A binder for the head-tail adaptor protein from Arsenicicoccus faces a mixed chemical problem. The site, built from strands and loops, combines nonpolar side chains that are best shielded from water with charged groups and stretches of backbone that need polar partners. The starting design was a 73-residue minibinder with three helices. Nothing here was measured: every structure and every effect on binding came from a prediction.

Target sequence: MKLSDQIEIVTARTWEDGFGEVQYDWAHPTLVWTLPAQVTYLSTALNDGGGDFMLSQELRVIVPVVGFDAAKHRVRWRGTLYQANGQPLIRMRGGTPHHLTIPIKLVTG

Starting binder: SEDDEKWDRIIRLLNARLKVFYEKNNRPIKEFNSESDIIEFQQTIDDEELARLFNSAYSELYLESFADEDEDQ

Predicted structure:
Amino acid sequence: MKLSDQIEIVTARTWEDGFGEVQYDWAHPTLVWTLPAQVTYLSTALNDGGGDFMLSQELRVIVPVVGFDAAKHRVRWRGTLYQANGQPLIRMRGGTPHHLTIPIKLVTG
Amino acid sequence: SEDDEKWDRIIRLLNARLKVFYEKNNRPIKEFNSESDIIEFQQTIDDEELARLFNSAYSELYLESFADEDEDQ
Repeated sequence: MKLSDQIEIVTARTWEDGFGEVQYDWAHPTLVWTLPAQVTYLSTALNDGGGDFMLSQELRVIVPVVGFDAAKHRVRWRGTLYQANGQPLIRMRGGTPHHLTIPIKLVTG
Repeated sequence: SEDDEKWDRIIRLLNARLKVFYEKNNRPIKEFNSESDIIEFQQTIDDEELARLFNSAYSELYLESFADEDEDQ
């Protein structure tokens, strides 16, 4: 296992508006962790349904075992923001935790 | 096993580094006894200095133990 890449785990900045409601700002995320990582391409697909925004790219990120919450956290890699694409998985070796695998995909919007 | 020894070392050294923080801030010492405790702790951190200290120490110790396994001489 070679962790020769680097990723950032980020969360949305939050603020309370004049009505007391919490607002989320994914345009200006807050850094949670900087981690050594291995980033692997899983697939790239073009949507053939005619939508210009249907290009998807799926990646796998391997990191040290960490607490990643798909509801709160996103991954930033090489300046691009990705969201979790399924459950993060703790990978075992010899019956003990070894690393975390996080499937991710581009945030489109 | 070999991985068990690596985790035991990570746990001991991580506990030692975080103990300094708890003593400095006059807080009850929390210790890890297993990898599961580390994962659980990361999800509940509520202090920015503790989070930075933990993440830096853990990442360093993990890299020393696991990251270059395939390149050993």

Each mutant was built on the best design up to that point, called the reference, and compared with it. All mutations were in the binder.

## K6W in helix 1

K6W reduced predicted binding. The binder's Lys6 had sat near the target's Arg93, so removing a positive charge might have seemed sensible. With tryptophan there, however, the binder could not be placed reliably on the target. A bulky ring may fit poorly at this polar spot, but there were no dependable contacts to confirm it. Lys6 stayed.

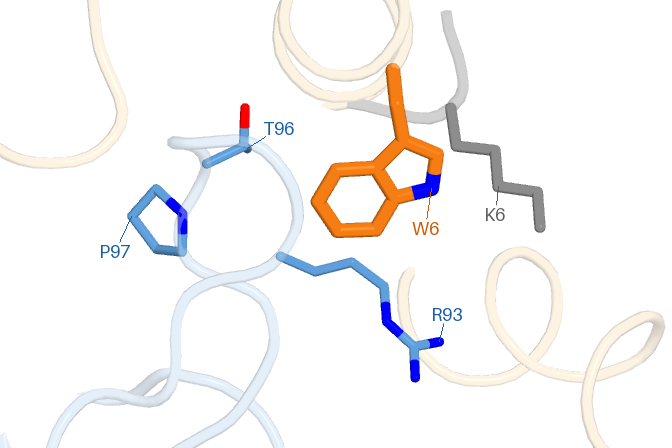
K6W near the target's Arg93, Thr96 and Pro97, with the old side chain in gray, the new one in orange and target residues in blue. Here and below, any dashes link polar atoms that lie close in one sampled model; the text follows the consensus of the predictions, so the two can differ.

## F66Y + D70I near the C-terminus

The double mutation F66Y + D70I was predicted to be harmful. In the reference, Phe66 in helix 3 rested against the target's His98, while Asp70 in the following loop only grazed the target's Met1. The mutant's position on the target was uncertain, and the effect of the added hydroxyl could not be separated from that of the lost charge. Both mutations were dropped.

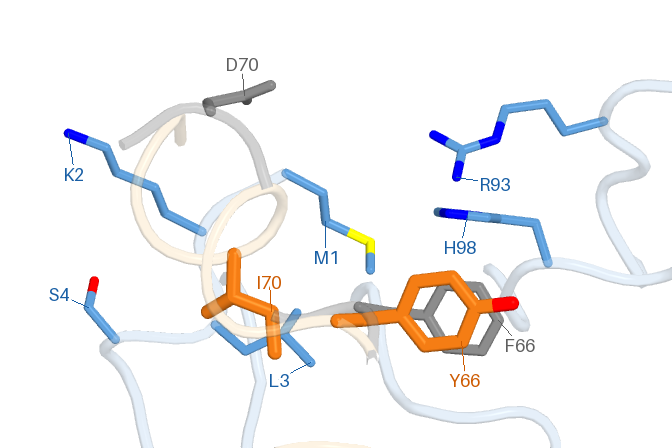
F66Y + D70I, overlaid on the earlier design's pose, with the target's Met1, Arg93 and His98.

## N55Q in helix 3

Predicted binding was greatly improved by N55Q. Asn55 had lain against the target's Trp33. Glutamine kept that contact and added a hydrogen bond to the backbone of the target's Val32, probably because its extra methylene let the amide reach the strand. Elsewhere, the binder's Asp3 settled against the target's Thr96. This mutant became the reference.

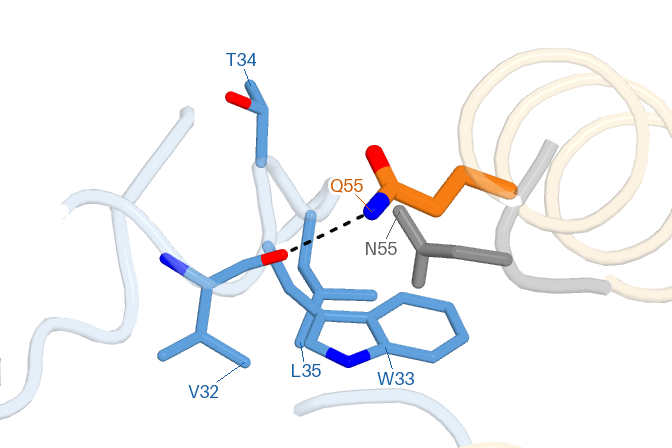
N55Q beside the target's Val32, Trp33, Thr34 and Leu35.

## D4E + K19R in helix 1

Together, D4E + K19R gave higher predicted affinity. Asp4 had formed a hydrogen bond with the target's Thr96, which Glu4 only brushed, and neither lysine nor arginine at position 19 had a consistent target contact. The contacts therefore did not explain the gain. Glutamate generally suits helices better than aspartate, but neither mutation was tested alone. Both were carried forward.

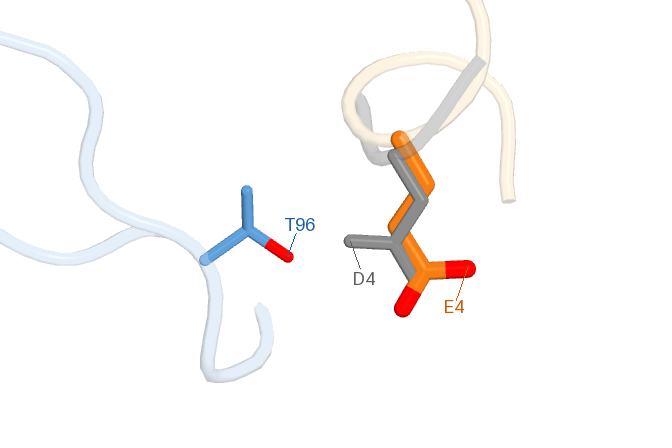
D4E next to the target's Thr96.

## A67V in the C-terminal loop

With A67V, predicted affinity was lower. Ala67 had made only glancing contact with the target's Met1 and Lys2, whereas valine pressed against Met1 and Leu3. More nonpolar contact evidently did not ensure a better design. The branched side chain may have constrained the loop just past helix 3, and alanine was retained.

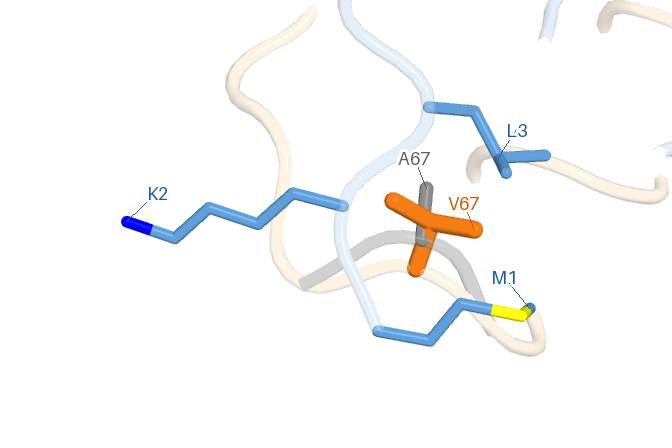
A67V by the target's Met1, Lys2 and Leu3.

## E35V in helix 2

E35V was predicted to be helpful. Glu35 had leaned on the target's Pro97, and valine touched both Pro97 and Val65. That nonpolar patch offers nothing to a carboxylate, so a compact hydrocarbon was plausibly the better match. The binder's Trp7 also picked up packing against Pro97, while its Gln42 lost a hydrogen bond to the backbone of the target's Gly67. Val35 joined the reference.

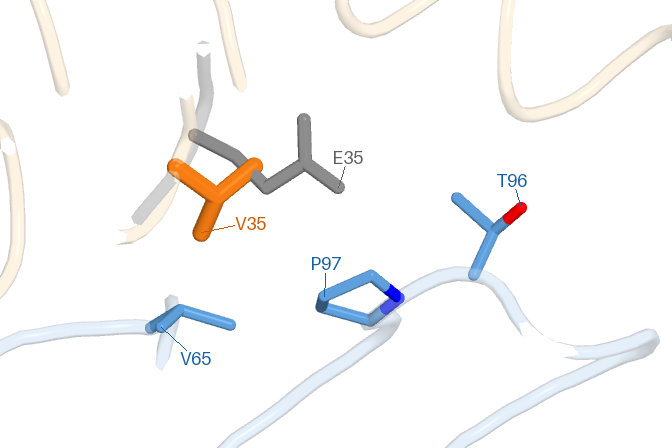
E35V with the target's Val65, Thr96 and Pro97.

## W7A + D68Y in helix 1 and the C-terminal loop

W7A + D68Y sharply reduced predicted binding. Trp7 had covered the target's Val65 and Pro97 and hydrogen-bonded to the Pro97 backbone; alanine merely skimmed Thr96. At the other end, Asp68 had hardly reached the target's Met1, while Tyr68 made a backbone-to-backbone hydrogen bond with it and lay against Lys2. The binder's Asp3 also shifted its packing from the target's Thr96 to Arg93. Losing the indole looked the likelier cause, although this pair alone could not establish that. Neither mutation was kept.

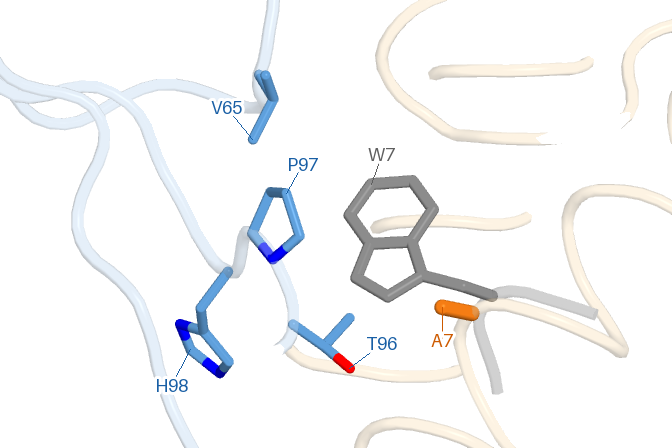
W7A facing the target's Val65, Thr96, Pro97 and His98.

## Y62I in helix 3

Predicted affinity was far lower with Y62I. Tyr62 had nestled among the target's Met1, Leu3 and Pro64 and formed a hydrogen bond to the backbone of His98. The mutant had no trustworthy binding position. Isoleucine is hydrophobic but lacks tyrosine's reach, flat ring and hydroxyl, which suggests that nonpolar character was not enough here. Tyr62 remained.

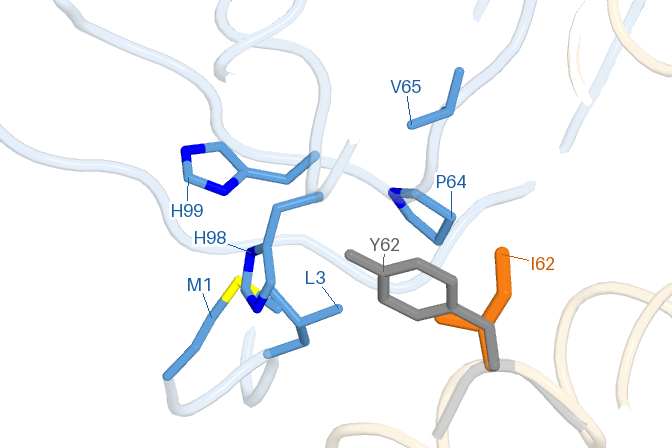
Y62I, overlaid on the earlier design's pose, among the target's Met1, Leu3, Pro64 and His98.

## D3E in helix 1

D3E was predicted to be harmful. Asp3 had formed a salt bridge with the target's Arg93 and touched Thr96. Glutamate still touched both residues, but the salt bridge was gone, presumably because the longer chain put the same charge in a less useful place. The binder's Gln42 regained its hydrogen bond to the target's Gly67 backbone, yet the reference stayed ahead.

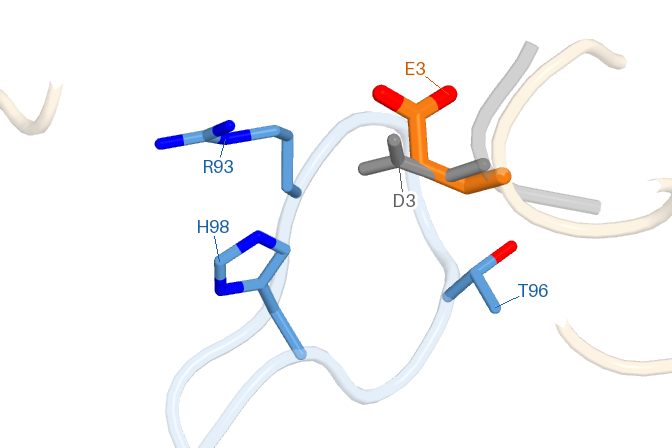
D3E near the target's Arg93, Thr96 and His98.

## Q42M in helix 2

Q42M left predicted binding essentially unchanged. Gln42 by then rested on the target's Trp33. Methionine did likewise and also reached Val66, while the binder's Ala51 came into contact with Trp33. The position seemed to accept either a polar or a nonpolar chain of this length. With no clear gain, glutamine stayed.

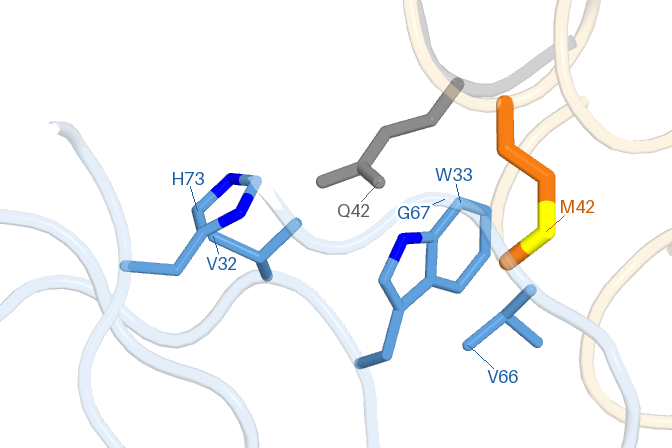
Q42M with the target's Val32, Trp33, Val66 and Gly67.

## Y62G in helix 3

Y62G caused a large reduction in predicted binding. Glycine had no side chain to replace tyrosine's packing on the target's Met1, Leu3 and Pro64 or its bond to the His98 backbone, and the binder's placement was again unresolved. Glycine can also destabilize helices, but the similar result with isoleucine pointed to the missing tyrosine as the shared cause. The mutant was set aside.

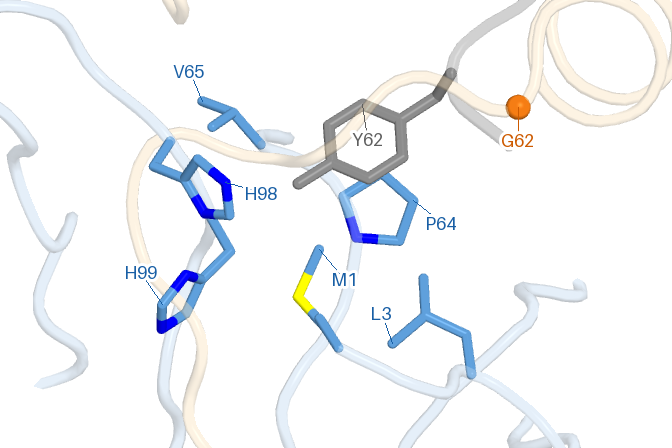
Y62G, overlaid on the earlier design's pose, opposite the target's Met1, Leu3, Pro64 and His98.

## W7I in helix 1

On its own, W7I was predicted to be very harmful. Isoleucine only grazed the target's Thr96 and Pro97, giving up tryptophan's packing on Val65 and Pro97 and its backbone hydrogen bond. As in the alanine mutant, the binder's Asp3 moved from the target's Thr96 toward Arg93. This isolated position 7 and suggested that it needed the indole's broad face, its NH donor, or both. Trp7 was kept.

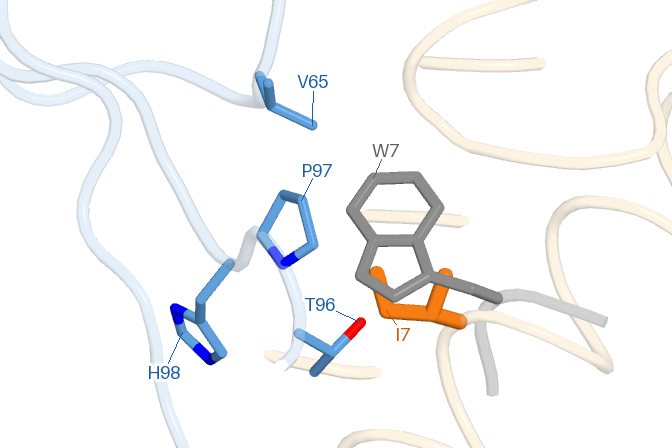
W7I facing the target's Val65, Thr96, Pro97 and His98.

## V35A in helix 2

Predicted affinity was lower after V35A. Valine had spanned the target's Val65 and Pro97, but alanine reached only Pro97, and a new contact between the binder's Ile39 and the target's Gly67 did not compensate. Taken with the earlier glutamate, this implied that the position favored a nonpolar side chain with some bulk. Valine stayed.

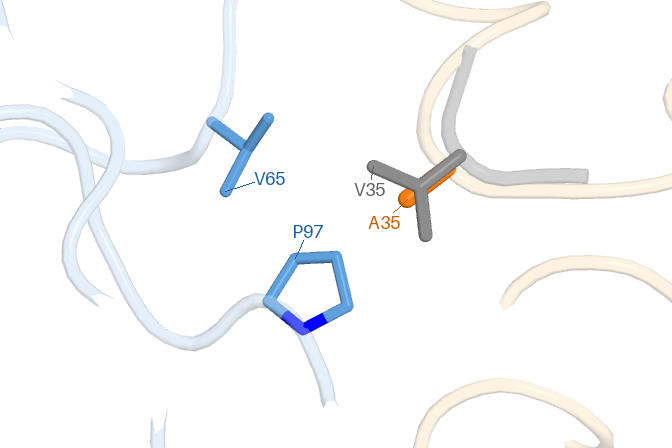
V35A beside the target's Val65 and Pro97.

## Y58F in helix 3

Removing a hydroxyl with Y58F reduced predicted binding. Tyr58 had lain along the target's Pro64, Val65 and Val66, with a hydrogen bond to the Val65 backbone. Phenylalanine lost that bond and sat against Trp33 and Pro64 instead, while the binder's Gln55 switched its backbone partner from the target's Thr34 to Val32. The hydroxyl probably helped hold the ring against this loop, and tyrosine was retained.

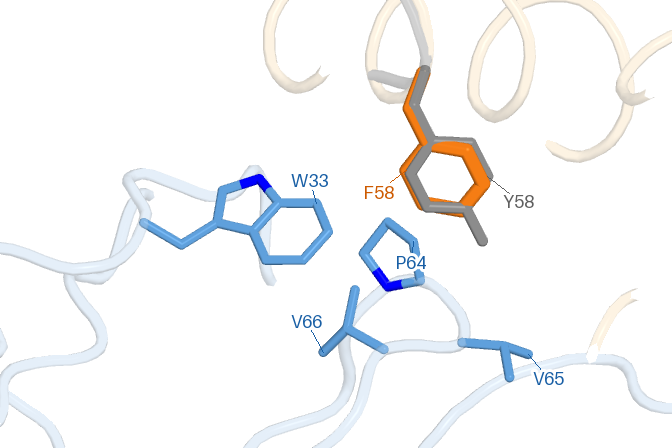
Y58F among the target's Trp33, Pro64, Val65 and Val66.

## E69R in the C-terminal loop

The charge reversal E69R was predicted to be harmless. Glu69 had made a salt bridge with the target's Arg93, a hydrogen bond to His98 and a backbone-to-backbone bond with Met1; arginine just brushed Lys2. The tail may have compensated by rearranging, since the binder's Asp68 now bonded to and lay against Met1, and its Asp72 formed a salt bridge with Lys2. The reference kept Glu69.

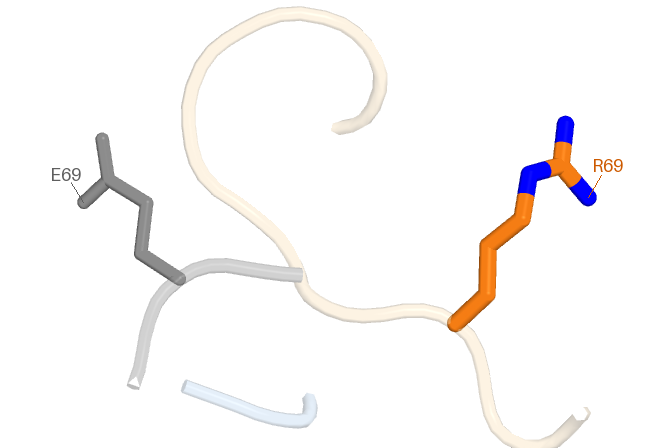
E69R, with the old binder overlaid on the new pose and no target residue close enough to be drawn.

## S59V in helix 3

S59V improved predicted binding. Both serine and valine touched the target's Pro36, but valine's methyl groups likely suited the nonpolar ring better than a hydroxyl did. Other contacts shifted too: the binder's Gln55 again traded the target's Thr34 backbone for that of Val32, its Tyr58 moved from Pro64 to Trp33, and its Val35 lost touch with Val65. The gain may therefore not have been purely local. This mutant became the reference.

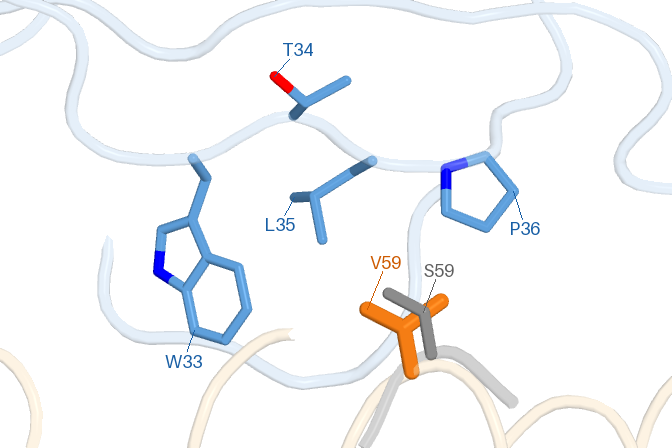
S59V alongside the target's Trp33, Thr34, Leu35 and Pro36.

## What the target wants

The best design overall carried D4E + K19R + E35V + N55Q + S59V. Its interface was modelled with confidence, and its predicted binding was greatly improved over the start.

Final binder: SEDEEKWDRIIRLLNARLRVFYEKNNRPIKEFNSVSDIIEFQQTIDDEELARLFQSAYVELYLESFADEDEDQ

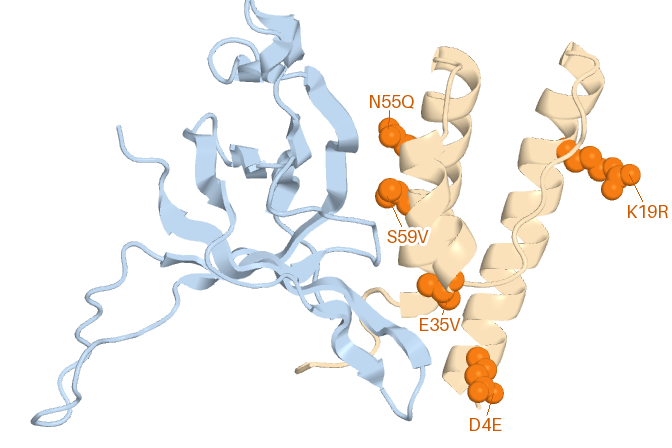
The final complex, with the target in pale blue, the binder in pale orange and the side chains that differ from the start as orange spheres.

The predictions favored aromatic side chains that both pack and hydrogen-bond to the target's backbone. On the binder, these were Trp7 at the target's Pro97, Tyr62 at His98 and Tyr58 at Val65. Polar reach mattered too: glutamine at binder position 55 could reach the target's Val32 backbone, while the shorter aspartate at position 3 paired with Arg93. Valines at binder positions 35 and 59 suited the target's Pro97 and Pro36, and positions 42 and 69 tolerated the substitutions tried.

The predictions argued most strongly against small or aliphatic replacements for the binder's Trp7 and Tyr62. They also disfavored removing the Tyr58 hydroxyl, lengthening Asp3, shrinking Val35, and placing tryptophan at position 6 or valine at 67. Overall, they favored nonpolar groups sized to the target's prolines and valines, with polar groups positioned to meet its backbone.